The site on this PIN domain nuclease, a toxin-antitoxin component from Pseudomonadota, poses a mixed chemical problem. Its helices and loops set glutamates beside arginines, exposed backbone and small nonpolar patches, and a binder has to make up for the water it strips from them.

The target sequence is: MSEVLLDTCAVIWTGGGSEISDAARDRLNEARLGGERTHVSPFTAWELGILVSRGRLRLTRAPADWFEDYVARGEMSLAPLSARILAESSQLPGEPPGDPADRVIIATARSENLTIVTRDRLILRYAAEGHVRAMAC

The starting antibody Fv is: VH: QVQLVQSGAEVKKPGASVKVSCKAFGYTFTNYAIHWVRQAPGQGLEWVGWINPKSGNTRYAQKFQGRVTMTRDTSISTAYMELSRLRSDDTAVYYCARRKASRSAILASWGQGTMVTVSS VL: DIQMTQSPSSVSASVGDRVTIACQASQYILIALNWYQQRPGKAPQLLIYKASNLESGVPSRFSGSGSGTDFTLTINSLQPEDFATYYCQQYAYSHLTFGGGTKLEIK

Predicted starting complex, target first:
């Protein structure tokens, strides 16, 4: 099984101590015990900021500080956010989600051979088409 | 007391493959990722990849993707790195290294190195 | 991949000197930076992890500082055993990279 990439929702849930599925918890714990790192995208920092600015999310610190602290405390790996990944997000095969953030996360996972941990039903449906790996949290 | 012991030096021709072993002592083998790092003569350190011994999951540097395979045998606490389609510029000392005690790639314990020479 | 640039590539110094070695990351890496010492013919040894933490058994004359993209290894009062090559290494991203090394030679 490939390493995991958390989408923004998964970051919020794990960062806030919210309950996640047993399968996701077990996979994340297995990676930690085996010395793997869990991946997050720098794009998630942008999404956190947008959610805060729109009143949809409250953080204990400024979004950038919160994200950096989350990455450090969790010993997360930062996925690259390259021009190639961003360009590929607009060229995804099949019927990808329309949301740009979902597309960026999907393109990142495809480029880096990662499994997306998400609650987003559109990402999960796209994964069922076989173009990316994902698991529900 | 952590110790990593590697297999002996290898001489190979271009186009061949090499498989280097790294046997772990003094800790629970499945609890820590093993990294592979190489060093060409007179040159710096270059990361090749890592393996999670528990899951068998791997991550390879882009330069080696498609030519390197990392495996392990948990029954004998041994990690392996196989490099195929060898070129003369693959001549290097290949090190295995274990992470300190955390998930972070802090390489505290190193094997003695395995010299791989690729010459025609 | 993140490029790690070390400077200088070599330095000559005397026992008792203070030496500073720089490491610069091509992208922001927080504090995810380690320093290694490699003596001739030996495997690398960890000196400093997470930018500023001394590994157990490393003499207090070694120190590390920096965050973000600019990092420094300082050796106070050089000893004969300190003449070696020093490497920085980032682990903020999934692909690890090392700096090119700084060779510290006796003057």
């Amino acid at each position: 099984m490939s390493e995991v990439l958390l989408d923004t929702c998964a970051v919020i849930w794990t960062g806030g101590g919210s309950e996640i599925s047993d399968a996701a918890r077990d996979r994340l714990n297995e990676a930690r015990l085996g010395g793997e790192r869990t991946h997050v995208s720098p794009f998630t920092a942008w999404e956190l900021g947008i959610l805060v600015s729109r009143g949809r999310l409250r953080l204990t610190r400024a979004p950038a500080d919160w994200f950096e602290d989350y990455v450090a405390r969790g010993e997360m790996s930062l996925a690259p956010l390259s021009a190639r990944i961003l360009a590929e997000s607009s060229q995804l095969p099949g019927e990808p989600p329309g949301d740009p953030a979902d597309r960026v996360i999907i393109a990142t996972a495809r480029s880096e051979n990662l499994t997306i941990v998400t609650r987003d039903r559109l990402i999960l449906r796209y994964a069922a088409e076989g173009h990316v790996r994902a698991m529900a949290c | 007391q952590v110790q990593l012991v590697q297999s002996g030096a290898e001489v190979k021709k271009p186009g061949a493959s090499v498989k280097v072993s790294c046997k772990a002592f003094g800790y629970t083998f499945t609890n820590y990722a093993i990294h592979w790092v190489r060093q060409a003569p007179g040159q710096g350190l270059e990361w090749v990849g890592w393996i999670n011994p528990k899951s068998g999951n791997t991550r390879y540097a882009q330069k080696f993707q498609g030519r390197v395979t990392m495996t392990r045998d948990t029954s004998i606490s041994t990690a392996y790195m196989e490099l195929s389609r060898l070129r003369s510029d693959d001549t290097a000392v290949y090190y295995c290294a274990r992470r300190k005690a955390s998930r972070s790639a802090i390489l505290a314990s190193w094997g003695q190195g395995t010299m791989v020479t690729v010459s025609s | 991949d993140i490029q790690m640039t070390q400077s200088p590539s070599s330095v000559s110094a005397s026992v008792g000197d203070r030496v500073t070695i720089a490491c610069q990351a091509s992208q922001y890496i927080l504090i995810a930076l380690n320093w290694y010492q490699q003596r001739p013919g030996k495997a690398p040894q960890l000196l400093i992890y997470k930018a500023s933490n001394l590994e157990s058994g490393v003499p207090s004359r070694f120190s590390g500082s920096g965050s973000g993209t600019d990092f420094t290894l300082t050796i106070n009062s050089l000893q004969p055993e300190d003449f070696a090559t020093y490497y920085c290494q980032q682990y903020a991203y999934s692909h690890l990279t090392f700096g090119g090394g700084t060779k510290l030679e006796i003057k």

The prefixes H: and L: mark the binder's heavy and light chains, each numbered sequentially, and unprefixed residues belong to the target. All structures and outcomes here are computed, and none has been confirmed by experiment. Each trial alters the template, meaning the best design so far.

Trial 1. L:Leu30 rests on Glu68 and Val71 in a target helix, while L:His95 makes no steady contact. Is swapping L:Leu30 to Thr and L:His95 to Ala neutral for predicted binding?

Result: No, it is detrimental, and the variant cannot be placed reliably. Smaller, more polar threonine may cover Val71 poorly, though either swap could be responsible.

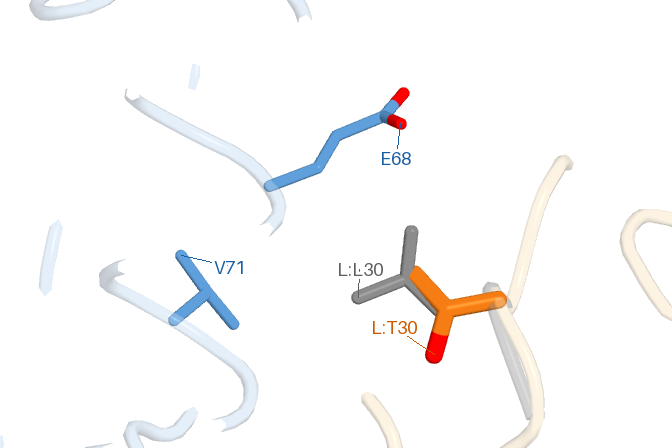
L:Leu30 to Thr is overlaid on the template's pose, with the old side chain gray, the new one orange, and target residues Glu68 and Val71 blue. These views use one predicted model apiece and draw its polar contacts as dashes; the description keeps to bonds found in a majority of the models.

Trial 2. H:Ser104 hydrogen-bonds to Glu75, and the backbone of L:Ser94 bonds to Ser77. How should H:Ser104 to Gly plus L:Ser94 to His rank against the template?

Result: Below it in predicted binding, with no dependable pose. Glycine may loosen CDR-H3, or histidine may crowd CDR-L3.

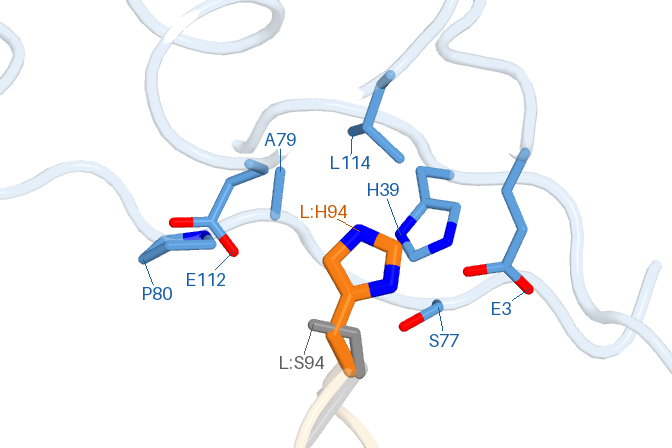
L:Ser94 to His is overlaid on the template's pose near His39 and Ser77.

Trial 3. H:Ser102, in CDR-H3, has no lasting target contact. What would you anticipate from H:Ser102 to Gly?

Result: A predicted decline, with an uncertain pose. Contacts do not explain it, but glycine's flexibility may make the loop harder to hold in shape.

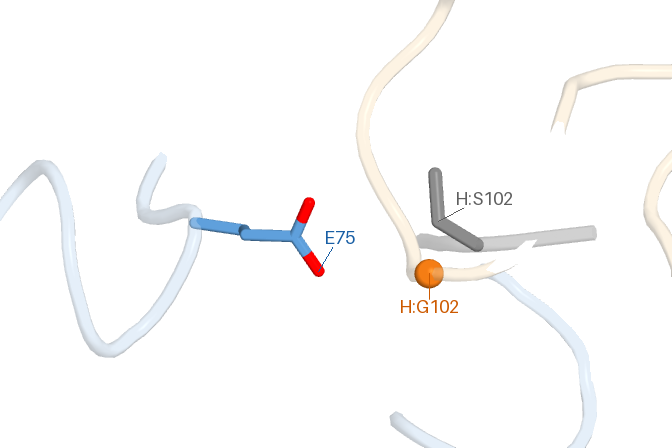
H:Ser102 to Gly is shown with Glu75.

Trial 4. True or false: swapping only H:Ser104 to Gly, which removes the hydroxyl of a hydrogen-bond partner of Glu75, weakens predicted binding.

Result: True, the variant is predicted to bind less tightly, and no clear pose emerges. This swap is harmful by itself, perhaps because it adds flexibility and offers no replacement contact.

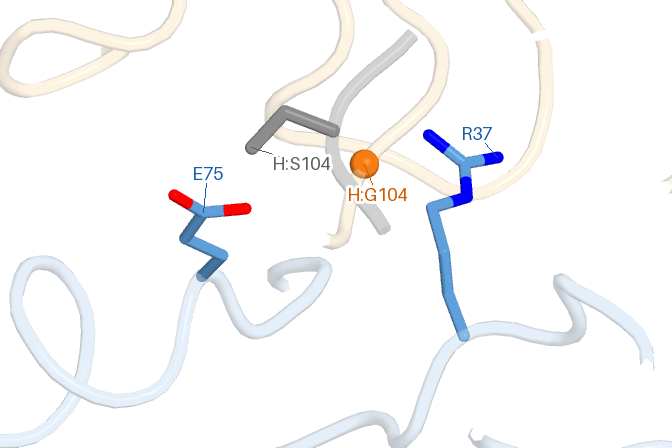
H:Ser104 to Gly is shown with Arg37 and Glu75.

Trial 5. The template retains the bonds from H:Ser104 to Glu75 and from the L:Ser94 backbone to Ser77. Is H:Ser104 to Asp with L:Ser94 to Phe a neutral change?

Result: No, it is predicted to be detrimental, and its contacts are unresolved. Aspartate may repel Glu75, and phenylalanine may be too bulky.

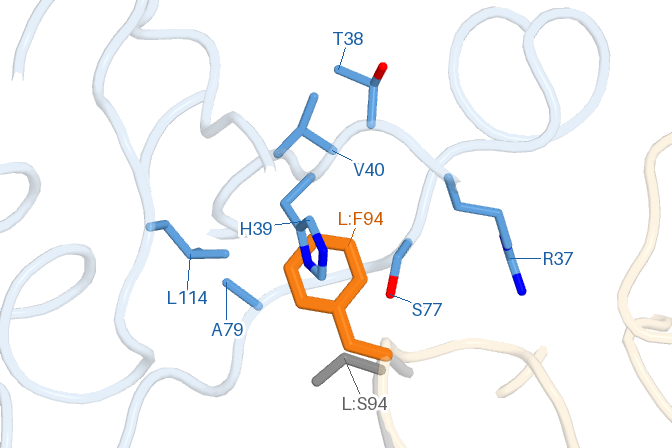
L:Ser94 to Phe is overlaid on the template's pose near His39, Ser77 and Ala79.

Trial 6. In CDR-H2, H:Asn52 and H:Asn57 both touch and hydrogen-bond to Glu36. The former also contacts Gly34, and the latter bonds to the Met1 backbone. Where should H:Asn52 to Lys plus H:Asn57 to Lys rank?

Result: Below the template in predicted binding, without a trustworthy pose. Lysine complements glutamate's charge, but is probably too long to reproduce these close-fitting hydrogen bonds.

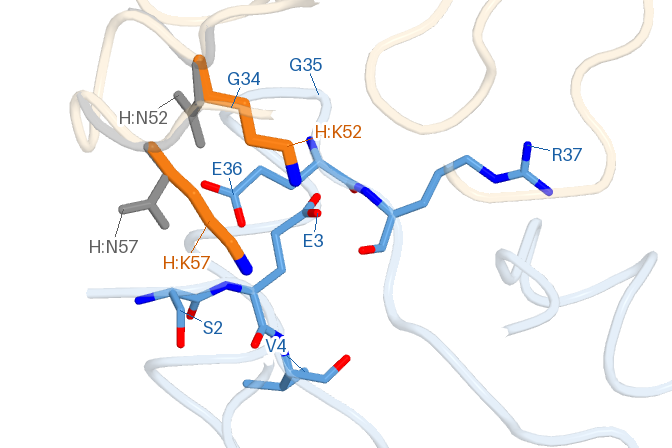
H:Asn52 to Lys and H:Asn57 to Lys are overlaid on the template's pose near Gly34 and Glu36.

Trial 7. H:Ala33, in CDR-H1, grazes Gly34 and Gly35. H:Arg103 bonds to the Gly74 backbone and lies against Glu75 and the likewise positive Arg32. What would you expect from H:Ala33 to Gly with H:Arg103 to Pro?

Result: A predicted improvement, and both swaps enter the template. H:Gly33 has no steady contact, while H:Pro103 brushes Arg32, Gly35, Glu36, Arg37 and Glu75. Elsewhere, H:Asn57 loses its packing against Glu36, and H:Arg99 its bond to the Gly35 backbone. Relief of repulsion from Arg32 may outweigh these losses, although neither swap is tested alone.

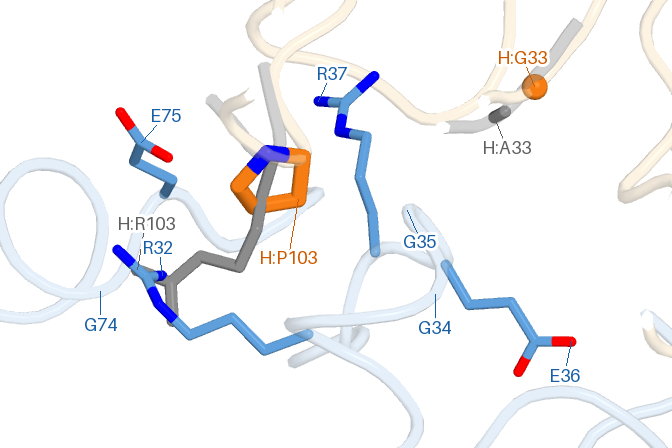
H:Arg103 to Pro and H:Ala33 to Gly are shown with Arg32, Gly34, Gly35 and Glu75.

Trial 8. H:Asn57 still bonds to Glu36 and the Met1 backbone, while H:Ser104 now only skims Glu75. True or false: H:Asn57 to Ile with H:Ser104 to Glu weakens predicted binding.

Result: True, and by a large margin, leaving no reliable pose. Isoleucine's side chain cannot hydrogen-bond, and glutamate may repel Glu75, so both could contribute.

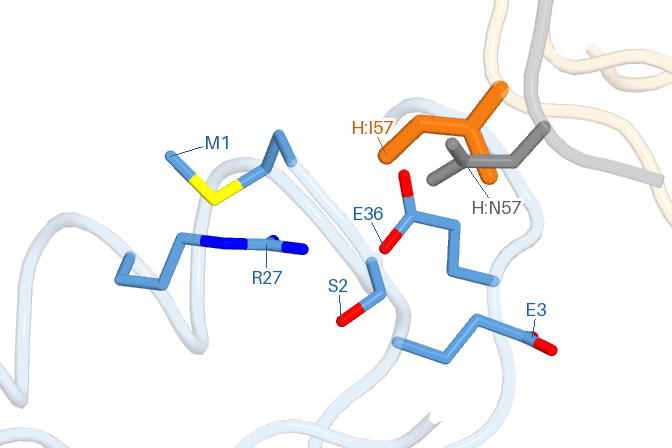
H:Asn57 to Ile is shown with Met1, Glu3 and Glu36.

Trial 9. H:Ser102 lightly touches Glu75, and H:Pro103 brushes Arg32, Glu75 and the loop from Gly35 to Arg37. Is H:Ser102 to Asp with H:Pro103 to Tyr neutral?

Result: No, it harms predicted binding, and the pose is unclear. An acid near Glu75 or an oversized ring at H:103 could be the cause.

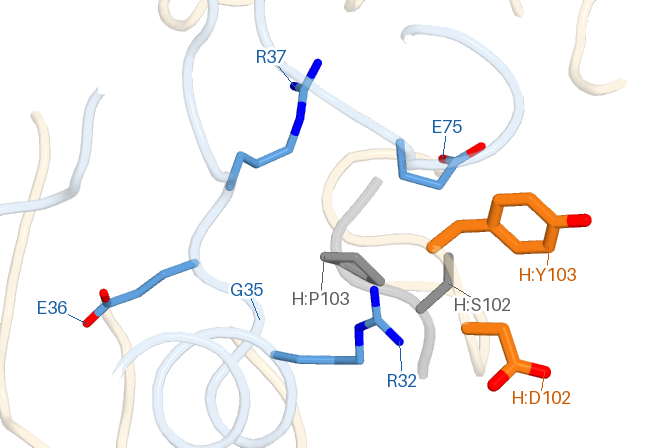
H:Pro103 to Tyr and H:Ser102 to Asp are shown with Arg32, Arg37 and Glu75.

Trial 10. Consider H:Asn57 again, bonded to Glu36 and the Met1 backbone. How should H:Asn57 to Asp rank against the template?

Result: Far below it in predicted binding, with no convincing placement. Aspartate keeps the shape but trades a hydrogen-bond donor for a negative charge. Together with the lysine and isoleucine variants, this suggests that a short, neutral donor suits the position.

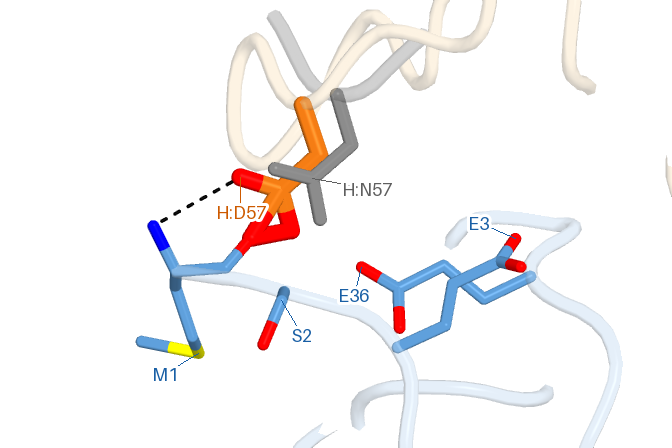
H:Asn57 to Asp is shown with Met1, Ser2, Glu3 and Glu36.

Trial 11. H:Ser104 skims Glu75, and the backbone of L:Tyr91 bonds to Arg37. What would you anticipate from H:Ser104 to Arg with L:Tyr91 to Asn?

Result: Essentially no predicted change, so the template stays. H:Arg104 bonds to the Arg32 backbone and lies against Arg32, Gly35 and Arg37, where like charges may offset the added contact. L:Asn91 keeps the backbone bond, which evidently needs no aromatic ring.

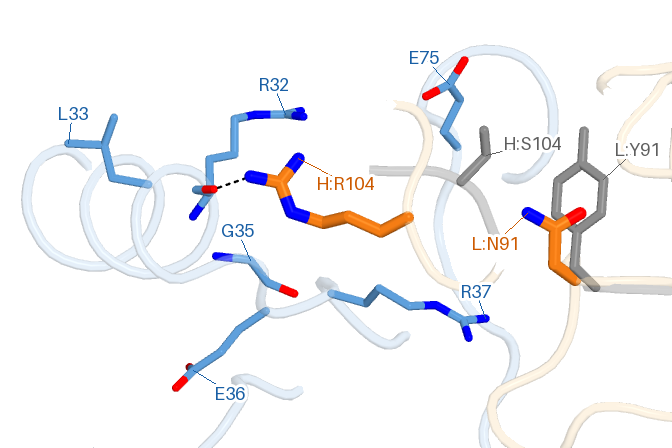
H:Ser104 to Arg and L:Tyr91 to Asn are shown with Arg32, Gly35, Arg37 and Glu75.

Trial 12. In the current template, L:Leu30 of CDR-L1 sits against Ala72. True or false: L:Leu30 to Ile weakens predicted binding.

Result: False; the variant is predicted to bind more tightly and becomes the template. L:Ile30 settles on Glu68 and Val71, although H:Arg59 loses its salt bridge and hydrogen bond with Glu112. Isoleucine branches like threonine but is wholly nonpolar, which may suit this helix face.

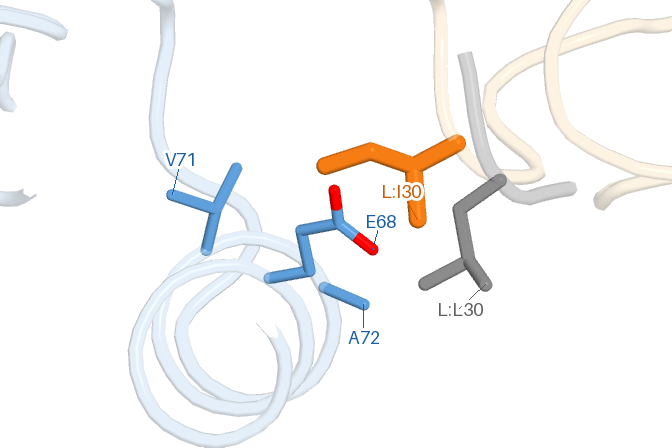
L:Leu30 to Ile is shown with Glu68, Val71 and Ala72.

Trial 13. L:Lys50, in CDR-L2, forms a salt bridge with Glu75. Is L:Lys50 to Glu neutral for predicted binding?

Result: Yes, roughly neutral, and the template keeps lysine. L:Glu50 merely grazes Ala72, and L:Tyr93 loses a backbone bond to Arg37, but H:Arg59 regains its links to Glu112. That recovery may compensate, or the lysine's bridge may be worth little.

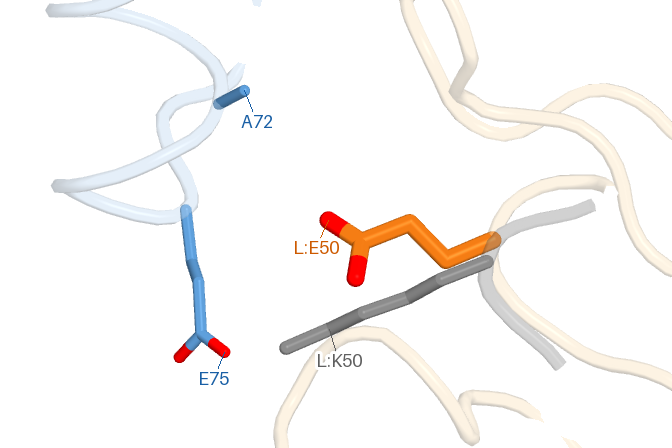
L:Lys50 to Glu is shown with Ala72 and Glu75.

Trial 14. H:Pro103 now rests against Arg32 and Glu75, and the L:Ser94 backbone bonds to Ser77. Where should H:Pro103 to Leu plus L:Ser94 to Pro rank?

Result: Above the template in predicted binding, so both are kept. H:Leu103 contacts Gly35 and Arg37 as well as Arg32 and Glu75, while L:Pro94 trades the Ser77 bond for packing against His39. H:Asn52 no longer packs against Gly34, and L:Tyr93 loses its backbone bond to Arg37. Broader uncharged packing or a stiffer CDR-L3 may explain the gain, but the swaps cannot be credited separately.

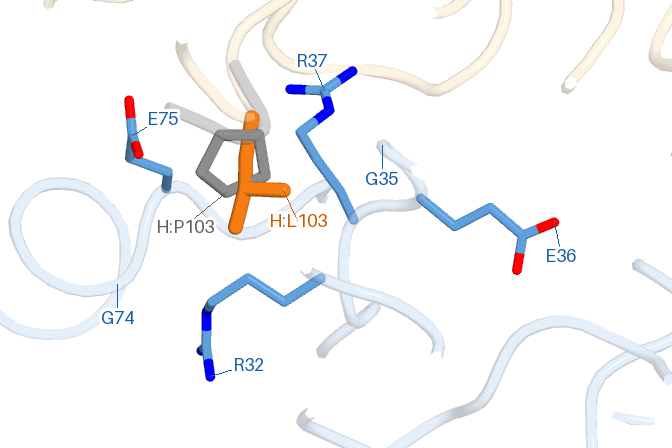
H:Pro103 to Leu is shown with Arg32, Gly35, Arg37 and Glu75.

Trial 15. H:Arg99 is again bonded to the Gly35 backbone, and L:Tyr28 leans on Glu68. What would you expect from H:Arg99 to Asp with L:Tyr28 to Phe?

Result: A steep predicted decline, with no dependable pose. The charge reversal, which also removes a hydrogen-bond donor, seems the likelier cause, though losing tyrosine's hydroxyl may matter too.

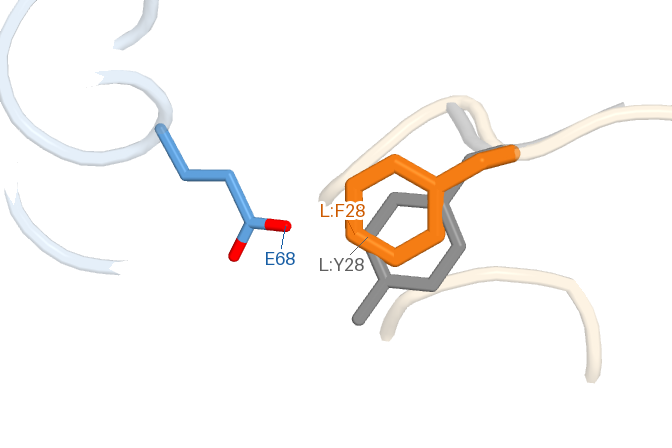
L:Tyr28 to Phe is overlaid on the template's pose beside Glu68.

Trial 16. In CDR-L3, L:Tyr93 covers Leu78, Ala79 and Pro80, and L:Pro94 meets His39. True or false: L:Tyr93 to Glu with L:Pro94 to Asn weakens predicted binding.

Result: True, and greatly, with the new contacts unresolved. Glutamate probably suits this nonpolar stretch poorly, and asparagine may relax the loop.

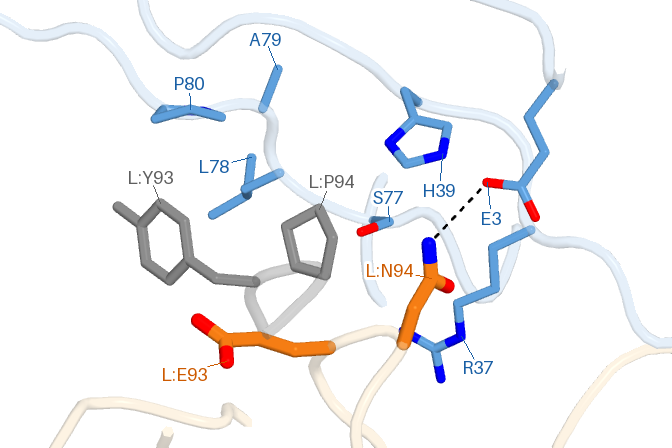
L:Tyr93 to Glu and L:Pro94 to Asn are shown with His39, Leu78, Ala79 and Pro80.

The best design comes from trial 14. Relative to the start it carries H:Ala33 to Gly, H:Arg103 to Leu, L:Leu30 to Ile and L:Ser94 to Pro. Its predicted binding is far better than the start's, with moderate confidence in the modelled interface.

Its sequence is: VH: QVQLVQSGAEVKKPGASVKVSCKAFGYTFTNYGIHWVRQAPGQGLEWVGWINPKSGNTRYAQKFQGRVTMTRDTSISTAYMELSRLRSDDTAVYYCARRKASLSAILASWGQGTMVTVSS VL: DIQMTQSPSSVSASVGDRVTIACQASQYIIIALNWYQQRPGKAPQLLIYKASNLESGVPSRFSGSGSGTDFTLTINSLQPEDFATYYCQQYAYPHLTFGGGTKLEIK

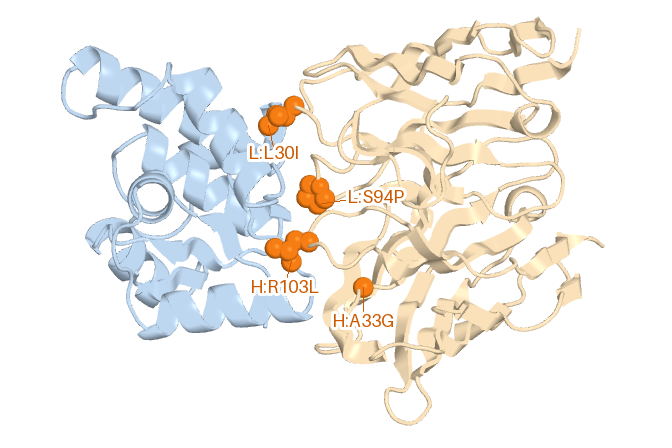
The final complex shows the target in pale blue, the binder in pale orange, and side chains changed from the start as orange spheres.

For this target, the predictions favor short, neutral hydrogen-bond donors around Glu36, at H:Asn52, H:Ser55 and most clearly H:Asn57. In the final model, H:Arg59 pairs with Glu3 and Glu112, H:Arg99 bonds to the Gly35 backbone, and H:Ser102 and H:Ser104 bond to Glu75. The salt bridge from L:Lys50 appears dispensable.

For packing, they favor isoleucine at L:30 against Glu68 and Val71. On the evidence of paired swaps, they also favor leucine at H:103 beside Arg32 and Arg37, proline at L:94 against His39, and tyrosine at L:93 over Leu78 to Pro80.

They argue against aspartate at H:57 and glycine at H:102 or H:104. Less certainly, because those swaps come in pairs, they disfavor acids in CDR-H3 or at L:93, lysines around Glu36, and aromatic rings at H:103 or L:94.